# Single substitutions in a minibinder against endoribonuclease YbeY

The starting design was a 65-residue minibinder of three helices, modelled against endoribonuclease YbeY from a candidate division WOR-3 bacterium. Its second and third helices lay across the target's strands and an adjoining helix, while its first helix met the target's N-terminal segment. All structures and binding effects described here were computed, and none was measured.

Target sequence: MLSARRWFQESFTPTKTRGIMGSPNRRNKLQLCIFGTRDRRLKQEISRLLHRLQPVITPRLPPGEINIIFVSNRKITELNRRFLGRNRPTDVLSFPLTQVRTGPGCGWVVGEIYISREQARLQAKAAGIRLHTELLQLVRHGLLHLAGFSHREMNRLP

Starting binder sequence: MTEEEFEALSPENQKIYLKMMKLAEEVGKEVVANDDDMSPEIARRLLNSMYAHAQQYFMKILAQQ

This is the structural model for those sequences.
Amino acid sequence: MLSARRWFQESFTPTKTRGIMGSPNRRNKLQLCIFGTRDRRLKQEISRLLHRLQPVITPRLPPGEINIIFVSNRKITELNRRFLGRNRPTDVLSFPLTQVRTGPGCGWVVGEIYISREQARLQAKAAGIRLHTELLQLVRHGLLHLAGFSHREMNRLP
Amino acid sequence: MTEEEFEALSPENQKIYLKMMKLAEEVGKEVVANDDDMSPEIARRLLNSMYAHAQQYFMKILAQQ
């Protein structure tokens, strides 16, 4: 665990400095980093989903990386409460980020999407659908939310 | 934020900040524990992203006071 002094040294590295602004190899493309799952087929399906959504979401976001992070129900509930002040269960959270870099030479992180596999499993069972189908719907929802689409707008998209 | 900025916060806001940063660390540890493909470099980058996330949202909480 980092001490408060180390947090201040690391956290105060200027993420808004123009001279540190890196770009992904393709400036007009979003990239995914997927964490918290070993399921290779799910990762491939999520990548295909991003490819289909690129024309719709890329114009609304700066270029960079989106982290998709699978977490426990307990952790996503704590994130919702402490970061957003929402005292209720949730299945997906989207957090836009501005000018975040994770180290020298790294690209920008433009958003983080947290997904509860546990909540998704309950919802898939209740709806009579496969877990992967529900997880992809949550990822889609998170990506569109990150890009600023309303619920109504999402219903009109593929 | 700087150490000076942290020390200038009220005791209550210092507690909020540290709790948010601790939650970010705990989430990162859970993710690393459940992910077989996590190199130390990738884990560090994820943790740094989570700390930056917590800092941005803490600043939003401050701005609403």
């Amino acid at each position: 665990m980092l001490s408060a002094r180390r947090w201040f040294q690391e956290s105060f590295t200027p993420t808004k400095t123009r001279g540190i602004m890196g770009s992904p190899n393709r400036r007009n493309k979003l990239q995914l980093c997927i964490f918290g799952t070993r399921d290779r087929r799910l990762k491939q399906e999520i990548s295909r989903l991003l490819h289909r959504l690129q024309p719709v979401i890329t114009p609304r976001l700066p270029p960079g990386e989106i982290n998709i992070i699978f977490v426990s129900n307990r952790k996503i509930t704590e994130l919702n409460r402490r970061f957003l002040g929402r005292n209720r269960p949730t299945d997906v959270l989207s957090f836009p980020l501005t000018q975040v870099r994770t180290g020298p030479g790294c690209g920008w992180v433009v958003g983080e999407i947290y997904i509860s596999r546990e909540q998704a499993r309950l919802q898939a069972k209740a709806a009579g659908i496969r877990l992967h189908t529900e997880l992809l719907q949550l990822v889609r929802h998170g990506l569109l939310h990150l890009a600023g689409f309303s619920h109504r707008e999402m219903n009109r998209l593929p | 934020m700087t150490e000076e900025e942290f020390e200038a916060l009220s005791p209550e806001n210092q507690k909020i900040y540290l709790k948010m940063m601790k939650l970010a660390e705990e989430v990162g540890k859970e993710v690393v524990a459940n992910d077989d493909d996590m190199s130390p470099e990738i884990a560090r980058r994820l943790l740094n992203s989570m700390y930056a996330h917590a800092q941005q949202y803490f600043m939003k909480i401050l701005a609403q006071q």

Binder V31, M38, I42, L46 and M50 covered a hydrophobic surface formed by target F35, I69 and Y114. Binder M20, L23, H53, A54 and Y57 gathered around target F83, and binder F6, Y17, L18 and M21 lay against target W7 or F8. Each variant carried one substitution in the working design, the best binder up to that point, and was compared with it.

## 1. Y to F at position 17

With Y changed to F at position 17, binding was predicted to weaken greatly. Binder Y17 had touched target W7 and F8, whereas F17 reached only W7. Farther away, binder V31 and M50 lost target I69, and binder H53 lost its hydrogen bond to target Y114. New contacts with target G36, R38 and S72 did not compensate. The penalty may have reflected a shift in this particular pose more than the missing hydroxyl itself.

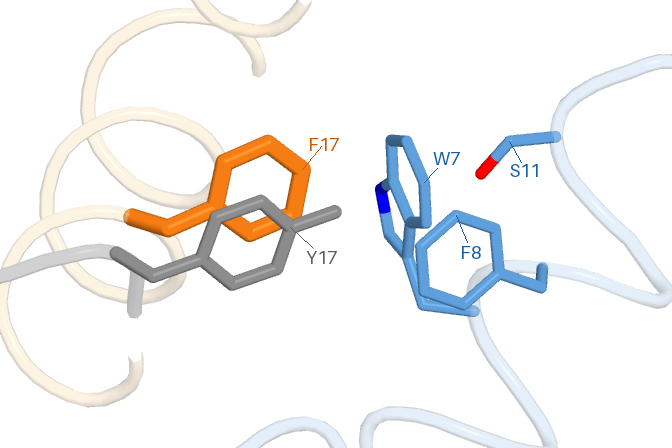
Y to F at binder position 17, with the old side chain in gray, the new one in orange, and target W7, F8 and S11 in blue. In every panel, a dashed line is a polar contact in that particular model; the description keeps to bonds found in a majority of the models.

## 2. M to A at position 1

Here M to A at position 1 was examined, and predicted binding was essentially unaffected. The binder's terminal residue lost target F8, as did binder E3, and binder Y17 lost target W7. These peripheral contacts appeared dispensable.

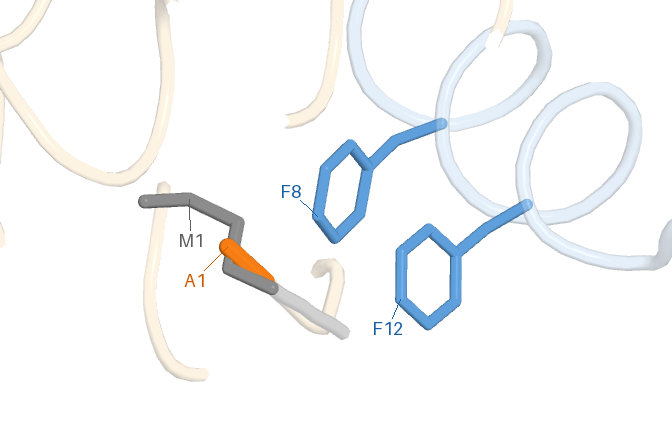
M to A at binder position 1, with target F8 and F12.

## 3. H to F at position 53

The variant with H to F at position 53 showed about the same modelled binding. In the third helix, binder H53 had sat among target F83, F95, L97 and Y114, hydrogen bonding to E112 and Y114. Phenylalanine kept the nonpolar contacts and added target L79, but could form neither bond. The added hydrophobic contact may have offset that loss.

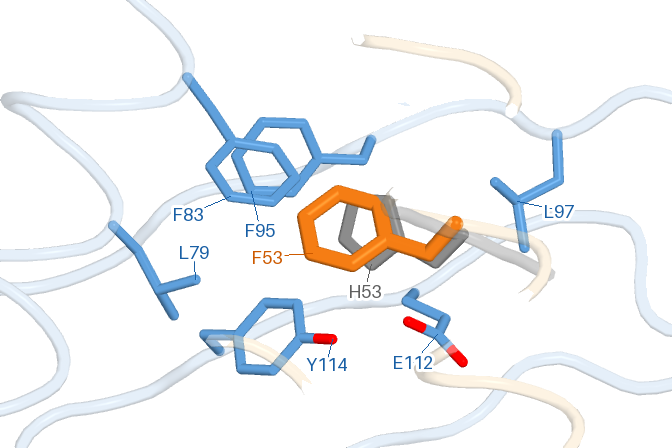
H to F at binder position 53, with target L79, F83, F95, L97, E112 and Y114.

## 4. D to S at position 37

The binder with D to S at position 37 kept its predicted affinity. The loop aspartate had formed a salt bridge with target K43, and serine found no lasting partner. Exposed salt bridges often contribute little because water competes for both charges, which may have applied here.

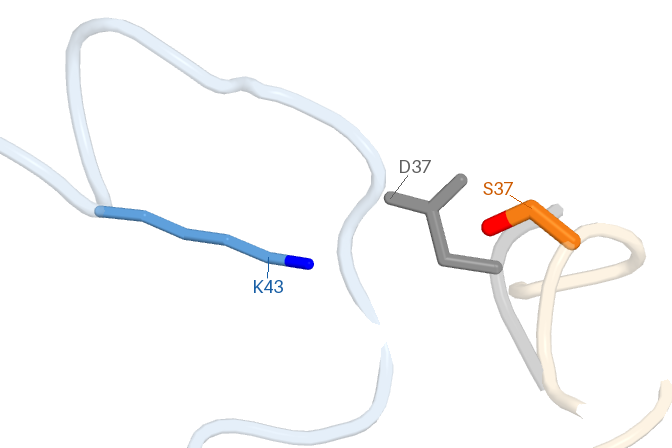
D to S at binder position 37, with target K43.

## 5. L to I at position 23

L to I at position 23 was flagged for a predicted loss of affinity. From the second helix, binder L23 had reached target E78, L79, R82 and F83, but isoleucine retained only E78 and R82. Branching closer to the backbone probably kept it from the hydrophobic pair. Binder D35 also lost its hydrogen bond to the backbone of target G36.

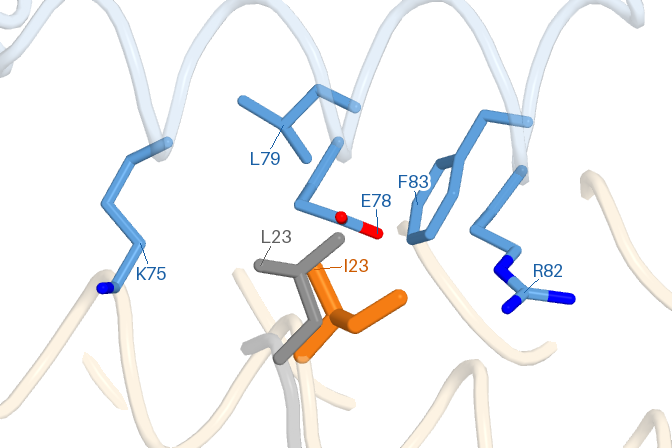
L to I at binder position 23, with target E78, L79, R82 and F83.

## 6. H to N at position 53

Judged against the working design, H to N at position 53 conferred improved predicted binding. Asparagine preserved the hydrogen bond to target E112 and the contacts with F83, F95 and L97, while giving up Y114. Binder L46 gained target I69 and the backbone of binder M50 bonded to target E112, although binder Y57 lost its bond to the backbone of target P96. A smaller polar residue may have let the third helix settle better against the strands than either ring had allowed. The substitution was carried forward.

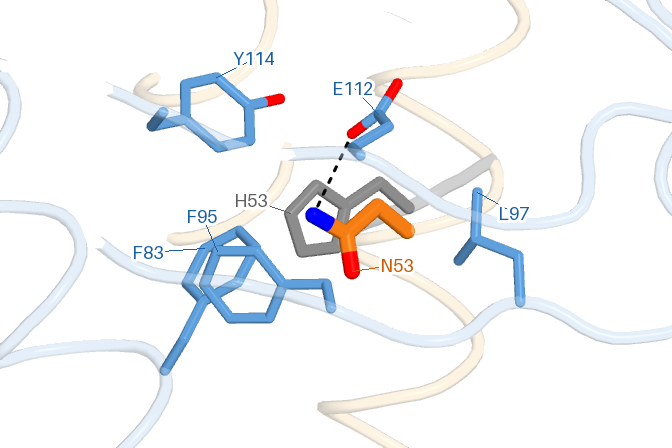
H to N at binder position 53, with target F83, F95, L97, E112 and Y114.

## 7. K to E at position 19

When K to E at position 19 was applied, binding was expected to persist unchanged. In the second helix, binder K19 had lain beside the like charge of target R82, and glutamate turned this pairing into a salt bridge. The better charge match brought no evident benefit, perhaps because solvent screened both interactions.

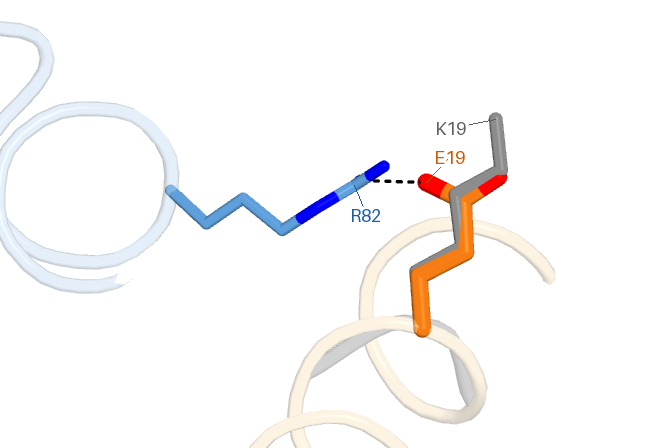
K to E at binder position 19, with target R82.

## 8. Y to F at position 17

Y to F at position 17 was examined again, now alongside binder N53, and computed binding was unaffected. In this working design, binder Y17 only grazed target W7 and F8. F17 rested against F8, while binder E25 gained a salt bridge with target R6 and binder F6 lost target A4. The contrast with variant 1 suggested that the cost of this substitution depended on the rest of the interface.

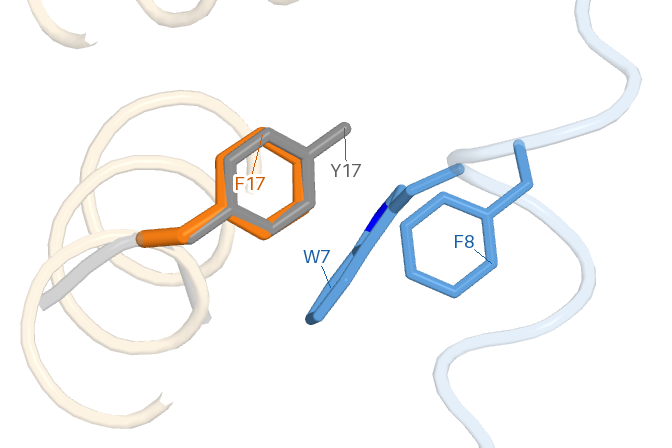
Y to F at binder position 17, with target W7 and F8.

## 9. V to W at position 31

The variant with V to W at position 31 showed sharply reduced predicted binding. Binder V31, late in the second helix, had fitted against target F35 and I69. The variant could not be placed reliably on the target, so its contacts were unknown. The indole was probably too bulky for a space suited to valine.

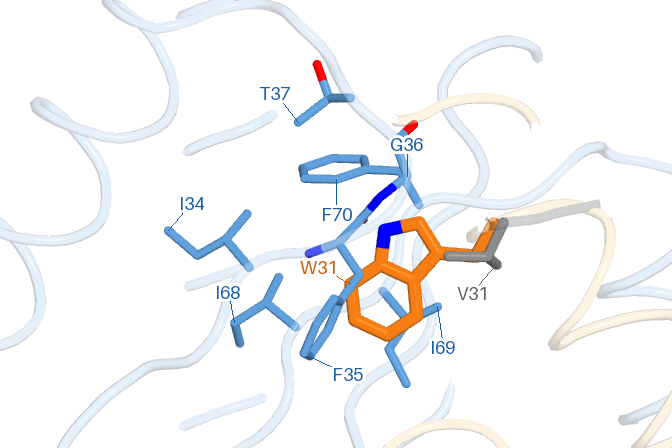
V to W at binder position 31, with the variant laid onto the earlier design's pose near target F35, G36 and I69.

## 10. D to E at position 35

The binder with D to E at position 35 retained its modelled affinity. The longer loop residue kept the hydrogen bond to the backbone of target G36 and touched target F35, but lost a salt bridge with target K43. Contacts also shifted around target A4, R6 and W7, with no net advantage.

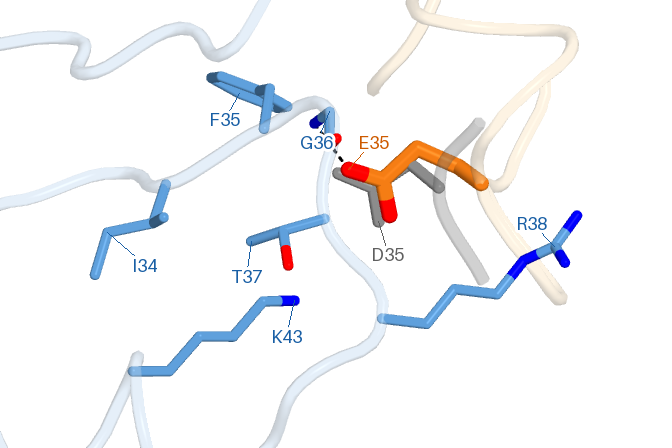
D to E at binder position 35, with target F35, G36, R38 and K43.

## 11. N to V at position 48

N to V at position 48 registered as neutral for predicted affinity. In the third helix, binder N48 had touched target F12 and T102, and valine held only T102. Binder N53 also lost target F83. The amide at position 48 had made no hydrogen bond to the target in the working design, which may explain why it was replaceable.

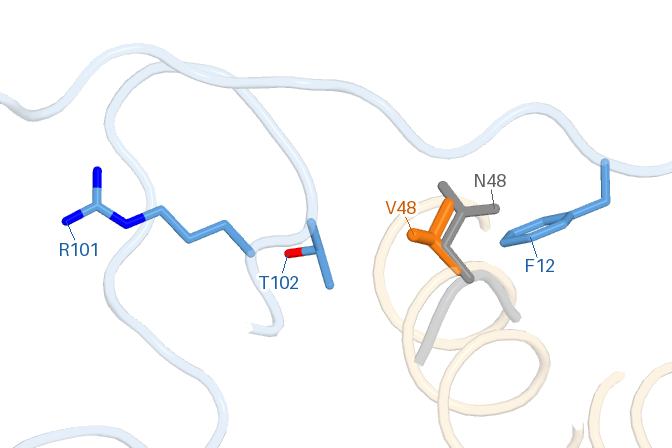
N to V at binder position 48, with target F12, R101 and T102.

## 12. E to D at position 26

Relative to the working design, E to D at position 26 conferred no clear change in computed binding. Binder E26, in the second helix, had formed a salt bridge with target K75, which the shorter aspartate scarcely reached. This ion pair apparently contributed little.

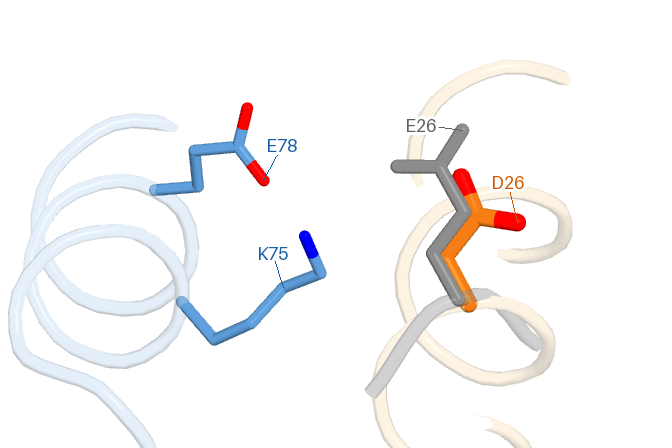
E to D at binder position 26, with target K75 and E78.

## 13. M to P at position 50

When M to P at position 50 was introduced, binding was predicted to weaken severely. Binder M50 had lain against target I69 and Y114, with its backbone hydrogen bonded to target E112. No dependable arrangement of the complex emerged for the variant. Proline lacks both methionine's reach and a backbone amide hydrogen, so it plausibly removed central packing and distorted the third helix.

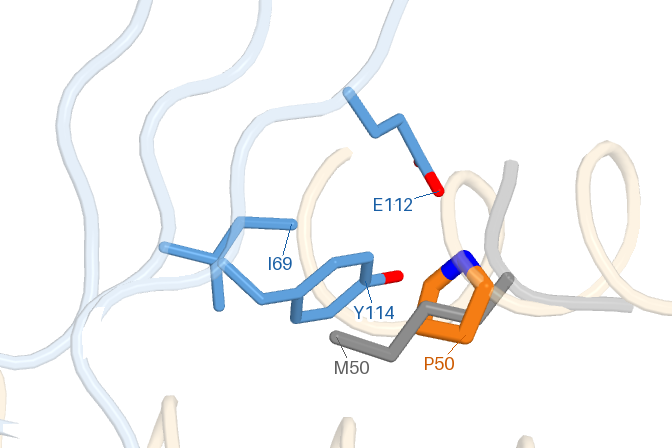
M to P at binder position 50, with target I69, E112 and Y114.

## 14. A to D at position 54

Here A to D at position 54 was examined, and modelled binding was greatly diminished. Binder A54 had sat against target F83, which aspartate hardly touched. Its third-helix neighbours N53 and Y57 lost target F83 and L84, respectively. New polar contacts from binder E3 and Q56 did not make up the difference. The likely cost was placing a charge against a hydrophobic patch.

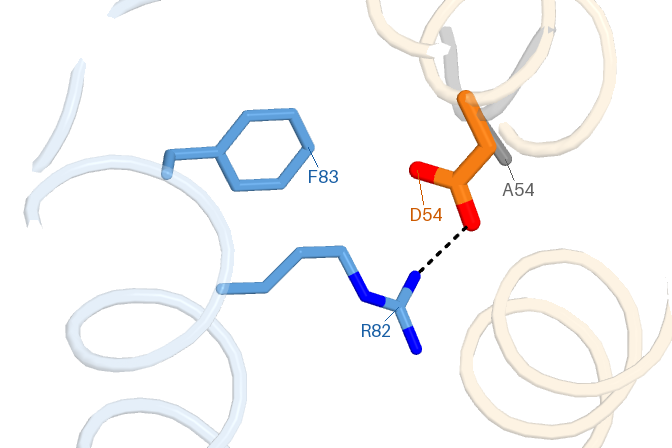
A to D at binder position 54, with target R82 and F83.

## 15. E to L at position 30

The variant with E to L at position 30 showed reduced predicted binding. Binder E30, in the second helix, had hydrogen bonded to both the backbone and side chain of target S72. Leucine could do neither and only brushed target K75. Binder V27, V31 and D35 also lost contacts with target L79, I69 and G36, respectively, suggesting that the glutamate had held this stretch in position.

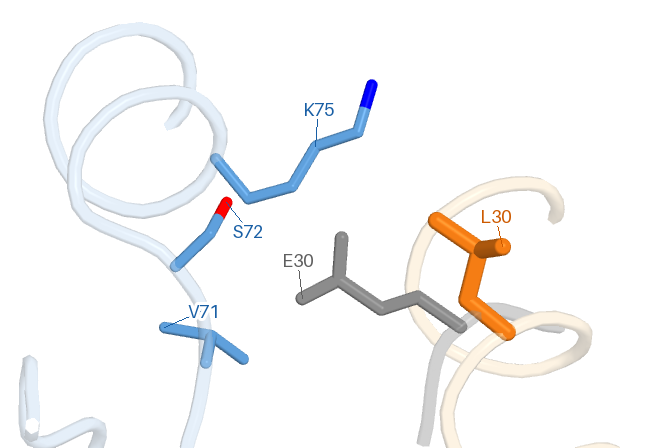
E to L at binder position 30, with target V71, S72 and K75.

## 16. D to E at position 36

The binder with D to E at position 36 kept its computed affinity. In the loop, binder D36 had touched target R38 and paired with target R40, whereas glutamate made no persistent contact. As at binder position 37, the loop's ion pair seemed expendable.

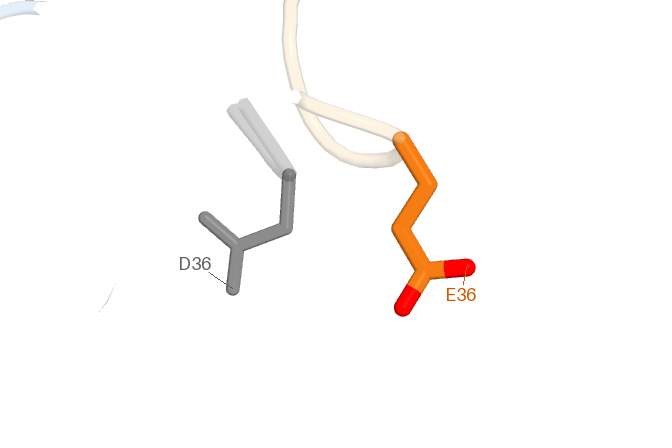
D to E at binder position 36, with the old binder laid onto the new pose and no target residue near enough to draw.

## 17. Y to Q at position 57

Y to Q at position 57 was flagged for a predicted gain in affinity. In the third helix, binder Y57 had contacted target L84 and F95, and glutamine instead lay against F83 and F95. Binder E7 gained a salt bridge with target R5, binder N53 traded contact with target F83 for closer packing against E112, and binder M1 lost target F8. A slimmer, flexible side chain may have fitted the edge of the aromatic patch better, although the contacts did not single out a cause. The substitution was carried forward.

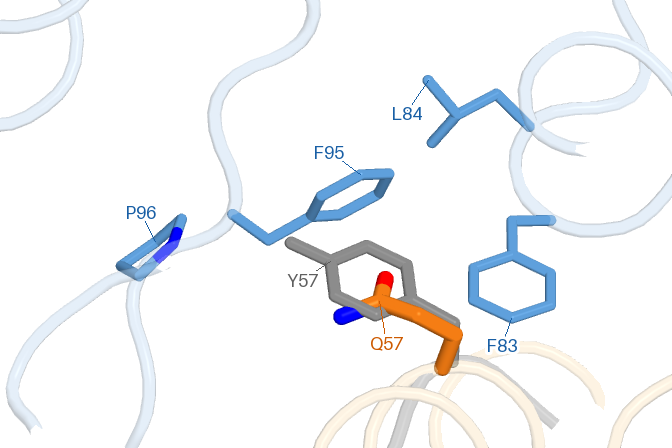
Y to Q at binder position 57, with target F83, L84, F95 and P96.

## 18. I to T at position 42

Judged against the working design, I to T at position 42 conferred no appreciable change in predicted binding. Early in the third helix, binder I42 had only skimmed target F35, and threonine made fuller contact. Binder D35 and D36 meanwhile lost their contacts with target G36 and R38, possibly cancelling any benefit. The substitution was not retained.

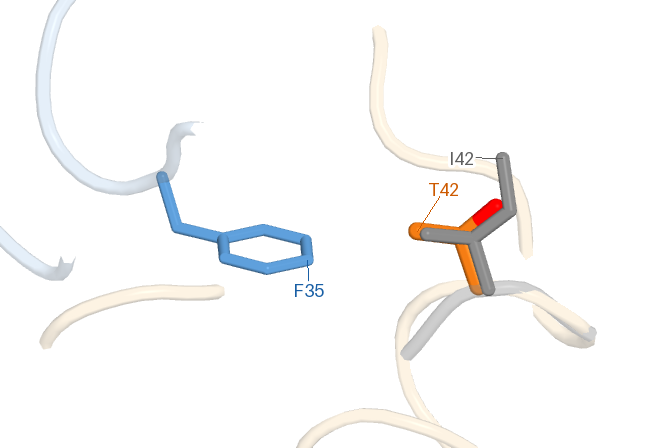
I to T at binder position 42, with target F35.

## The final design and what the predictions favored

The best design combined H to N at position 53 with Y to Q at position 57. It was predicted to bind far better than the starting design, and its interface was modelled with confidence.

Final binder sequence: MTEEEFEALSPENQKIYLKMMKLAEEVGKEVVANDDDMSPEIARRLLNSMYANAQQQFMKILAQQ

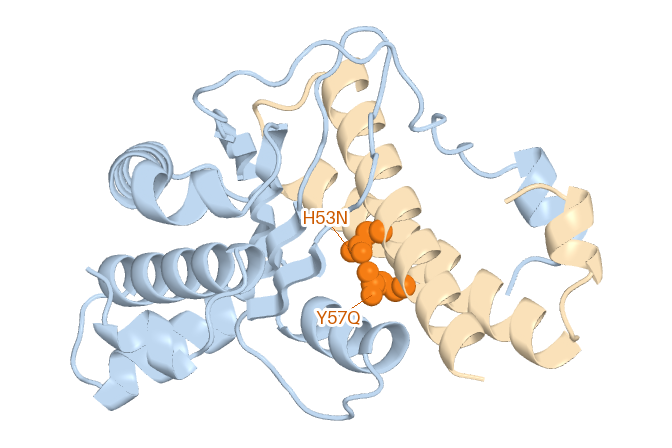
The final complex, with the target in pale blue, the binder in pale orange, and the substituted binder side chains N53 and Q57 as orange spheres.

The predictions favored a closely fitted hydrophobic core. This meant leucine at binder position 23 to reach target L79 and F83, compact valine at 31 against target F35 and I69, methionine at 50 over target I69 and Y114, and alanine at 54 beside target F83. They also favored particular polar residues: glutamate at binder position 30 to bond with target S72, asparagine at 53 to bond with target E112, and glutamine at 57 alongside target F83 and F95.

Salt bridges from binder positions 19, 26 and 35 to 37 mattered little when changed individually, while tyrosine was the safer choice at 17. The changes to avoid, by these predictions, were branching near the backbone at 23, loss of hydrogen bonding at 30, bulk at 31, proline at 50 and negative charge at 54.